The problem at this site is to bind a patch where acidic and basic side chains are interspersed with small nonpolar footholds, across helices, loops and strands. The target is the BQ5605_C007g04474 protein from Microbotryum, possibly just one domain of it, and the binder is an antibody Fv. Every structure and binding verdict here comes from computation, not experiment.

Target sequence: MNAYIVAFKKPEDHPTATDDHISELSKRVEHQGGEIKHVYSSRTMRGFAATMPDALKDEFEANPAIKYVEPDGPVTTQ

Starting design: VH: EVKLHQSGAELVNPGASVKISCKAPGYTLTDALIEWVKQRPGHGLEWIGEIYPKEGYTNYNEKFKDKATFTADTSSNTAYMQLSSLTSDDSAVYYCAKSPKYYWGQGTTVTVSS VL: DIELTQSPSSMYASLGERVTITCKASQDIDNDINWFQQKPGKSPKTLIYHSHLLIDGVPSRFSGSGSGQDYSLIISSLEFEDMGIYYCLQDDKFPYTFGGGTKLELK

Co-folded model of the target and the binder:
């Protein structure tokens, strides 16, 4: 299990990036033993921070609703 | 590295159709988001659209929605693009690429005679 | 459609020179920009994705920067193998669109 930030595309530009789809993907994280650490729901950032297996992270990276997946690593200000 | 392999060059008559294949040995391409791109001299690069076979998702550039059709075959692990009603404007190099990092195939040259 | 304007359309540069290629979008694309290098007769090769993230195996002399509408690809010290045509692509809004290309030649 590693920590990742999963950012979603804007639904007005990418119809697959619905709130239902985000909820579905977050449930898959928990089903595989991951933990949702934070949910982002602002206009400029939609997604979640979670722990998950690297196989699931690779699968999410390929999903058309997902903008990017980054390691949830330390920044200098944390 | 993911290396995409495309079918070979096509020389075809106007009005015909052509089907270009795209696959990656050792990688399950039907689990990938696949982009299709057209390149012509003097017209640069154009995004045709994308397919995500795992969820039955396609999205076409409106410019190409009556020209291109994307399919995928999970049994052969192959993605396809069919181009229909070919004209000289369809003569180009066509690429598939795996998103989000855009791992590109080698390209398929389509030449429409006359 | 989002128009990407690359500048310059072509340039000459010397070995070891710092090269900057720009891509200006007609509207905010939220760092959803990718940079490719293409050699004659070859397919494009991705260098940078999501504005600044380097593809594994791409030399560290390549970097990307920018935000909003204004983005740059930077080669910190030009090498012989860096000659070719560079393209930007936005994948923020459909349809995805490419810049017109920048041809980089050795001076």
């Amino acid at each position: 299990m590693n920590a990742y930030i999963v950012a979603f595309k804007k639904p007005e530009d990418h119809p697959t990036a619905t709130d239902d789809h985000i909820s579905e993907l977050s449930k898959r994280v928990e089903h595989q033993g991951g933990e949702i650490k934070h949910v982002y729901s602002s206009r400029t950032m939609r997604g979640f921070a979670a722990t998950m297996p690297d196989a699931l992270k690779d699968e999410f990276e390929a999903n058309p609703a997902i903008k990017y997946v980054e390691p949830d690593g330390p920044v200098t200000t944390q | 590295e993911v290396k995409l392999h495309q079918s070979g060059a096509e020389l075809v008559n106007p009005g015909a159709s052509v089907k270009i294949s795209c696959k990656a040995p050792g990688y399950t391409l039907t689990d990938a988001l696949i982009e299709w791109v057209k390149q012509r001299p003097g017209h640069g690069l154009e995004w045709i659209g994308e397919i995500y076979p795992k969820e039955g998702y396609t999205n076409y550039n409106e410019k190409f929605k009556d020209k291109a059709t994307f399919t995928a075959d999970t049994s052969s692990n192959t993605a396809y693009m069919q181009l229909s009603s070919l004209t000289s404007d369809d003569s180009a190099v066509y690429y598939c690429a795996k998103s989000p990092k855009y791992y590109w195939g080698q390209g398929t040259t389509v030449t429409v005679s006359s | 459609d989002i128009e990407l304007t690359q500048s310059p359309s072509s340039m000459y540069a010397s070995l070891g020179e710092r090269v900057t290629i720009t891509c200006k979008a007609s509207q905010d694309i939220d760092n959803d920009i990718n940079w490719f290098q293409q050699k004659p007769g070859k397919s494009p090769k991705t260098l940078i994705y999501h504005s600044h993230l380097l593809i594994d195996g791409v030399p560290s002399r390549f970097s990307g920067s920018g935000s909003g509408q204004d983005y740059s690809l930077i080669i910190s010290s030009l090498e012989f193998e860096d000659m070719g045509i560079y393209y930007c692509l936005q994948d923020d809004k459909f349809p995805y669109t490419f810049g017109g290309g920048t041809k980089l030649e050795l001076k």

H: and L: mark the binder's heavy and light chains, and contact partners without a prefix belong to the target. Numbering runs sequentially along each chain.

Step 1 changes H:Leu33 to Ile, L:Asn31 to Gly and L:Phe94 to Tyr. The leucine rests on the target's Pro64, the phenylalanine lies against His14, and the asparagine has no steady partner. Were the binder to take on these changes, the predicted result would be a large loss of binding. The variant has no reliable modelled pose, so there are no new contacts to inspect. Branching closer to the backbone may spoil the fit against Pro64, but any of the three could be responsible.

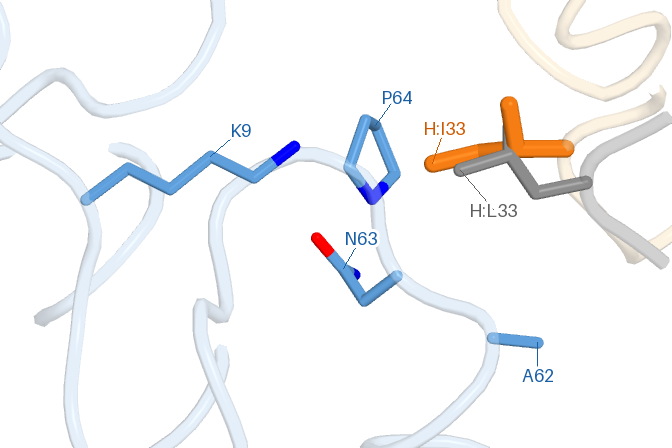
H:Leu33 to Ile near target Lys9, Ala62, Asn63 and Pro64, with the old side chain gray, the new one orange and target residues blue. Dashes in these pictures mark polar contacts in a single prediction; a bond that most other predictions lack is treated as absent in the text.

Step 2 changes H:Lys54 to Met, H:Pro100 to Ala and L:Leu53 to Met. The lysine forms a salt bridge with Glu59 while sitting near the like-charged Arg28, the proline leans on Glu61, and the leucine makes no lasting contact. With these in place, predicted binding falls sharply, and the placement of the Fv becomes uncertain. Losing the salt bridge plausibly costs more than relieving the repulsion gains, though that change is not tested alone.

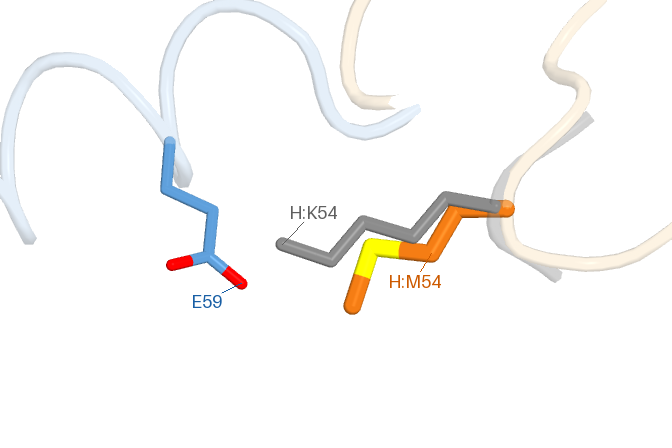
H:Lys54 to Met beside target Glu59.

Step 3 changes H:Asp31 to Glu, H:Tyr52 to Val and L:Tyr96 to Leu. The aspartate only grazes Ala62, H:Tyr52 covers Ala62, Asn63 and Pro64, and L:Tyr96 touches His14 and hydrogen-bonds to Lys9. The set is a large loss for predicted binding and gives no trustworthy pose. Replacing two broad rings with smaller aliphatic groups probably leaves gaps under both chains.

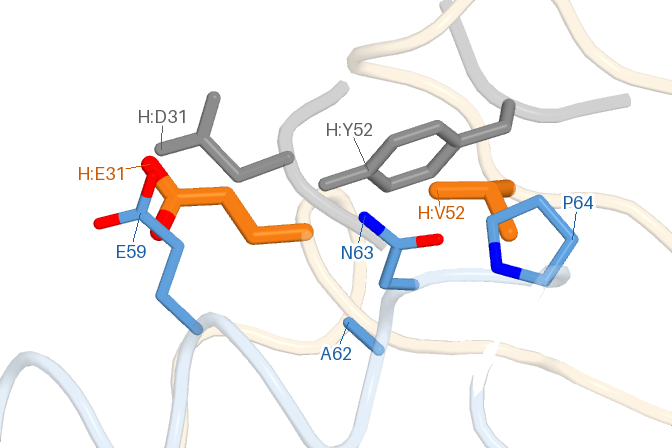
H:Tyr52 to Val and H:Asp31 to Glu, with target Glu59, Ala62, Asn63 and Pro64.

Step 4 changes H:Gly56 to Asp, at a CDR-H2 position with no steady target contact. The predicted outcome is essentially no change in affinity. The aspartate finds no partner either, although neighbouring H:Glu55 gains a hydrogen bond to His21. The position seems to have room for a side chain without making use of it. The starting sequence remains the best design so far.

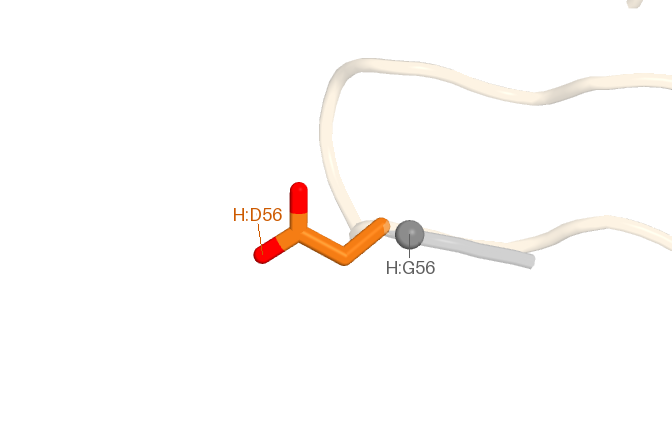
H:Gly56 to Asp, with no target residue close enough to draw.

Step 5 changes H:Glu55, which hydrogen-bonds to Asn63, to Arg. When the arginine is introduced, the modelled complex is far weaker and has no dependable geometry. Charge is a reasonable suspect: H:Lys54 already sits near the target's Arg28, and this change replaces the adjacent acid with another long cation.

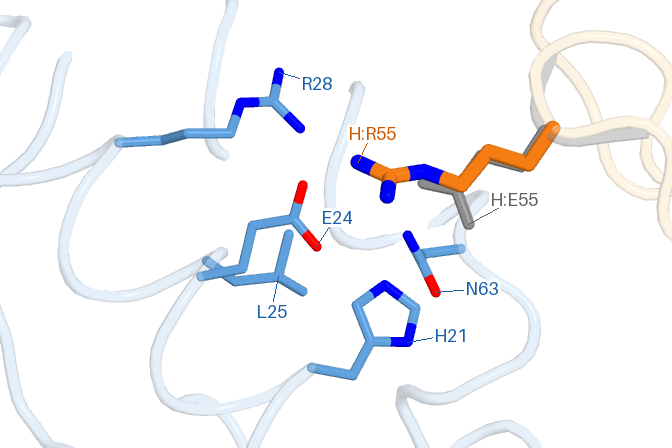
H:Glu55 to Arg laid onto the earlier design's pose, with target His21, Glu24, Leu25, Arg28 and Asn63.

Step 6 changes L:Phe94, the CDR-L3 ring against His14, to Leu. Predicted binding holds about steady versus the best design so far, and the change is not kept. Leucine still covers His14, while H:Glu55 gains a hydrogen bond to His21 and L:Lys93 is no longer close to the like-charged Lys10. Nonpolar contact with His14 appears to be enough here, with or without a ring.

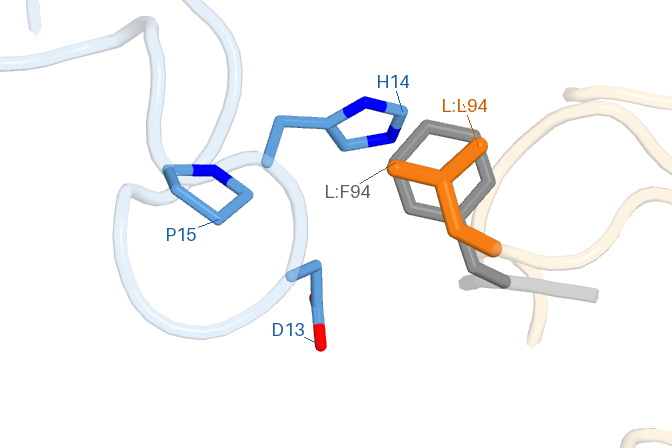
L:Phe94 to Leu beside target Asp13, His14 and Pro15.

Step 7 changes H:Glu55 to Tyr, H:Pro100 to Lys and L:Lys93 to Asn. The old residues supply, respectively, the hydrogen bond to Asn63, contact with Glu61 and a salt bridge to Asp13. Adopting all three would bring a predicted loss of binding. No clear pose emerges to apportion the blame. The missing Asp13 salt bridge is one candidate, and a combined result does not show that each change is harmful.

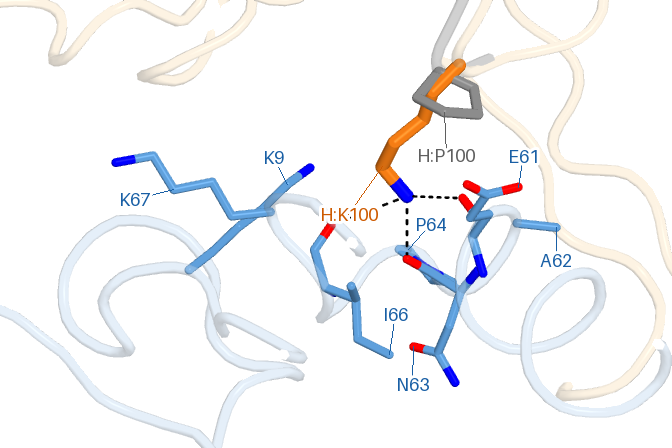
H:Pro100 to Lys among target Lys9, Glu61, Asn63, Ile66 and Lys67.

Step 8 changes H:Asp31 to Gln and H:Tyr57 to Phe. The aspartate brushes Ala62, and the tyrosine lies against Thr16 and Pro64. With the pair in place, computed binding falls and the pose is unresolved. Either the acid's charge or the tyrosine's hydroxyl may matter, but the starting contacts do not explain the drop.

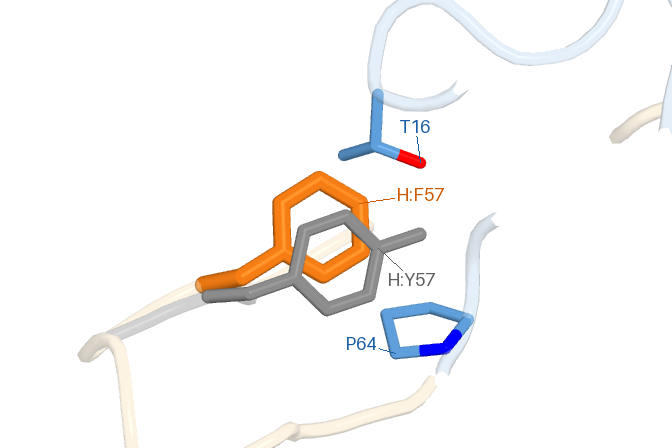
H:Tyr57 to Phe laid onto the earlier design's pose, with target Thr16 and Pro64.

Step 9 changes L:Lys93 to Met. This lysine lies along Asp13 and forms a salt bridge with it, though it is also near the target's Lys10. The change is a large loss for predicted binding, leaving no convincing pose. Methionine offers similar length without the charge, which suggests that pairing with Asp13 is worth much more than avoiding Lys10.

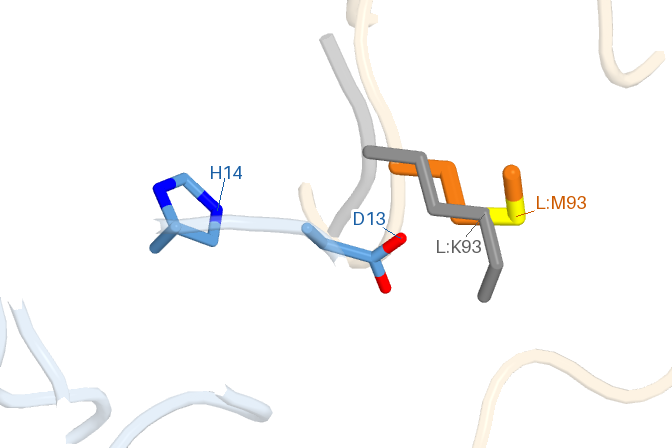
L:Lys93 to Met beside target Asp13 and His14.

Step 10 changes H:Tyr52, the ring over Ala62, Asn63 and Pro64, to Ile. The prediction is a loss of affinity, with the binder's position left in doubt. Together with the valine in step 3, this suggests that a short, branched hydrophobe cannot cover this stretch as a flat ring does.

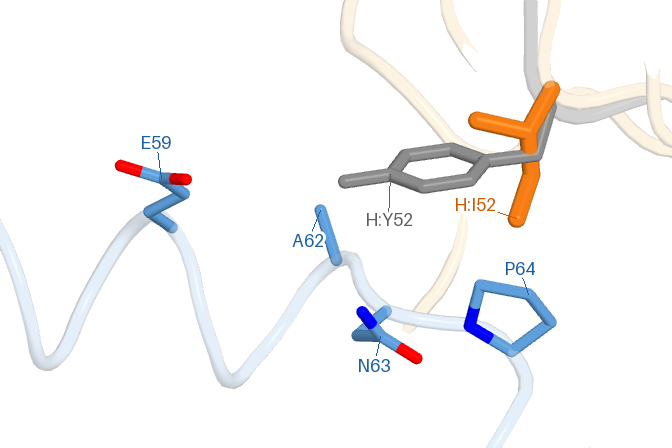
H:Tyr52 to Ile laid onto the earlier design's pose, with target Glu59, Ala62, Asn63 and Pro64.

Step 11 changes H:Gly56 to Asp, H:Tyr57 to Trp and H:Pro100 to Lys in the starting sequence. The glycine has no steady partner, the tyrosine touches Thr16 and Pro64, and the proline touches Glu61. When these are introduced, the complex is predicted to be tighter, and all three carry forward in the new best design so far.

The tryptophan keeps both of the tyrosine's contacts and adds Pro15. The lysine hydrogen-bonds to the backbone of Glu61, Asn63 and Ile66; unlike proline, it has donors to offer carbonyl oxygens. Elsewhere, L:His50 meets Lys67 and L:Asp91 gains a backbone hydrogen bond with Lys9. H:Asp56 still has no partner and is neutral alone, so the other two probably account for the gain, in unknown shares. The same lysine appears in step 7, where its companions may have masked a benefit.

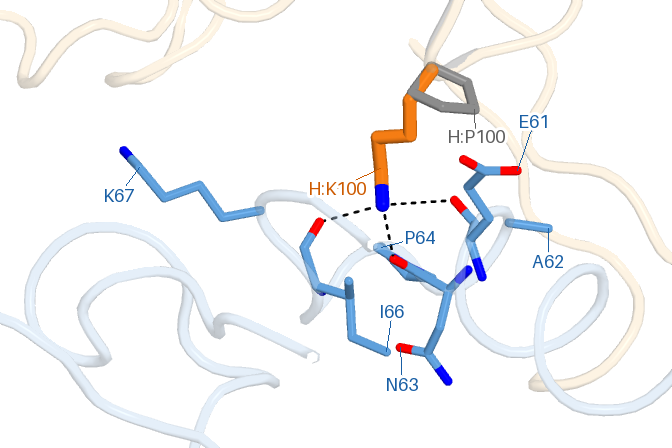
H:Pro100 to Lys with target Glu61, Ala62, Asn63, Pro64, Ile66 and Lys67.

Step 12 changes H:Glu55 to Leu and L:Leu53 to Met. The glutamate hydrogen-bonds to Asn63, while the light-chain leucine has no regular contact. Predicted binding improves over the best design so far, and both changes are kept.

H:Leu55 now rests on Pro64, and L:Met53 reaches Tyr68 and Glu70. L:Asp32 gains a salt bridge to Lys9, H:Asp31 comes against the like-charged Glu59, and H:Lys100 loses its bond to the Glu61 backbone. Added nonpolar contact is the likely benefit, though neither change is isolated, and the methionine is also part of the losing set in step 2. The glutamate's hydrogen bond looks dispensable here, which points to arginine itself as the trouble in step 5.

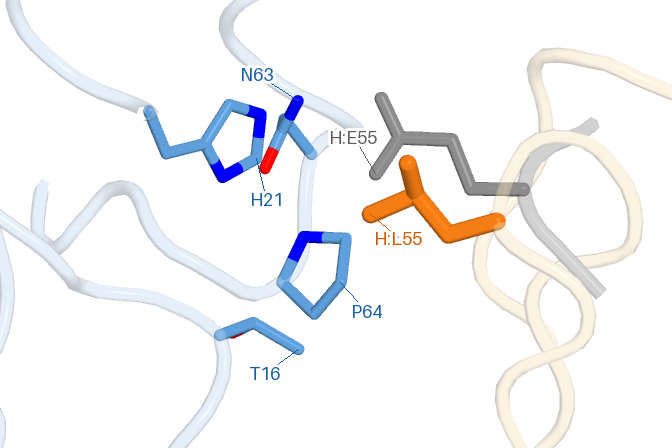
H:Glu55 to Leu with target Thr16, His21, Asn63 and Pro64.

Step 13 changes H:Lys100, now bonded to the backbone of Asn63 and Ile66, to Arg. Were the binder to take this on, it would be expected to lose affinity, so lysine stays. Arginine bonds to the backbone of Lys67 instead. L:Asp32 and L:Asp91 both lose their links to Lys9, and L:Met53 comes off Tyr68. The charge is unchanged, so the bulkier guanidinium probably fits poorly where the compact amine sits, disturbing the light chain too.

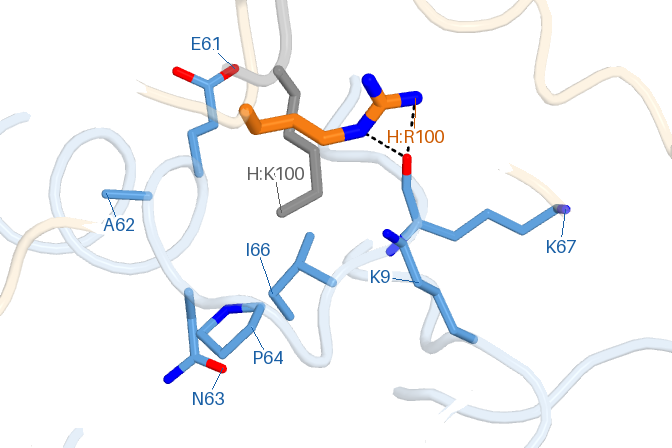
H:Lys100 to Arg among target Lys9, Glu61, Asn63, Ile66 and Lys67.

Step 14 changes H:Lys100 to Ile and L:Asp92 to Glu. The lysine holds the backbone of Asn63 and Ile66, and the aspartate makes a backbone hydrogen bond with His14 while lying near the like-charged Asp13. With both in place, predicted binding falls steeply, and neither is kept. There is no credible pose. Isoleucine's side chain cannot donate hydrogen bonds, and a longer acid might approach Asp13 more closely, so either could contribute.

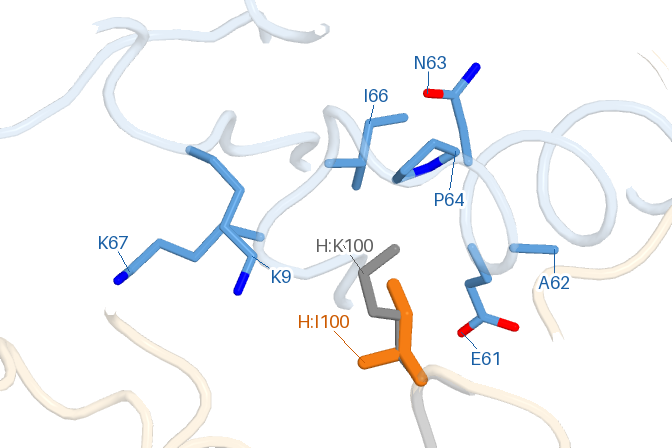
H:Lys100 to Ile laid onto the earlier design's pose, with target Lys9, Glu61, Asn63, Ile66 and Lys67.

Step 15 changes H:Ser99, a CDR-H3 residue that only skims Glu61 and Ala62, to Gly. This is a large gain for predicted binding, and it is kept. Glycine itself touches the target just as lightly, but main-chain hydrogen bonds appear between H:Leu33 and Ala62 and between H:Lys100 and Glu61. In exchange, H:Leu55 and H:Trp57 leave Pro64, and H:Lys100 loses its Asn63 bond and comes near the like-charged Lys9. Removing the side chain probably gives the loop the room or flexibility to let the two backbones meet.

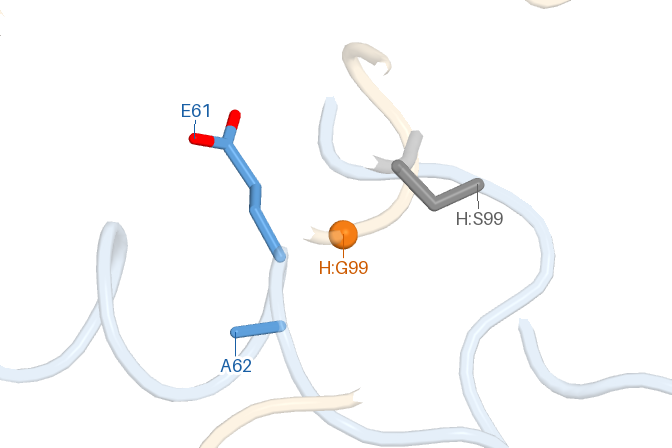
H:Ser99 to Gly beside target Glu61 and Ala62.

That makes the step 15 design the best overall, predicted to bind far better than the start. It carries H:Leu55, H:Asp56, H:Trp57, H:Gly99, H:Lys100 and L:Met53.

Final design: VH: EVKLHQSGAELVNPGASVKISCKAPGYTLTDALIEWVKQRPGHGLEWIGEIYPKLDWTNYNEKFKDKATFTADTSSNTAYMQLSSLTSDDSAVYYCAKGKKYYWGQGTTVTVSS VL: DIELTQSPSSMYASLGERVTITCKASQDIDNDINWFQQKPGKSPKTLIYHSHMLIDGVPSRFSGSGSGQDYSLIISSLEFEDMGIYYCLQDDKFPYTFGGGTKLELK

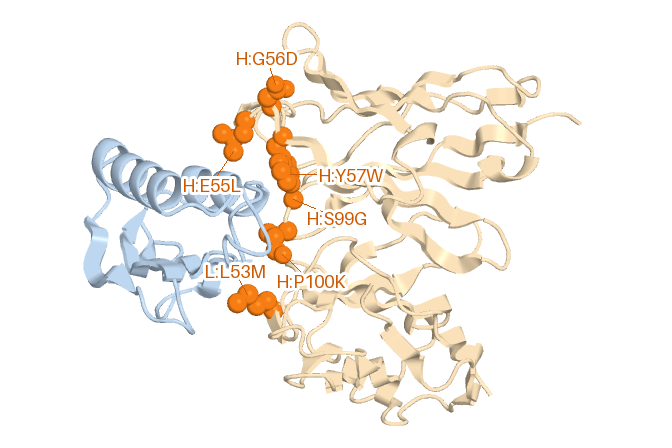
The whole final complex, with the target pale blue, the binder pale orange and side chains that differ from the start as orange spheres.

The predictions favor a heavy chain that reaches the target's backbone between Glu61 and Ile66. That means glycine at H:99 and lysine at H:100, with H:Leu33 and the ring of H:Tyr52 covering Pro64. They also favor a large ring at H:57 against Pro15 and Thr16, leucine at H:55 against Thr16, and flexible methionine at L:53 over Tyr68 and Glu70, although each of these arrives alongside other changes. L:Tyr49 and L:His50 also cover Tyr68, while His14 is met by L:Tyr96 and a hydrophobe at L:94, where Phe and Leu do about equally well.

Around this packing, the modelled interface pairs charges: L:Lys93 with Asp13, H:Lys54 with Glu59, H:Lys101 with Glu61, and L:Asp30 and L:Asp32 with Lys67. The clearest things to avoid, each predicted to weaken binding on its own, are removing the charge at L:93, trading the ring at H:52 for a branched aliphatic side chain, and putting arginine at H:55 or H:100.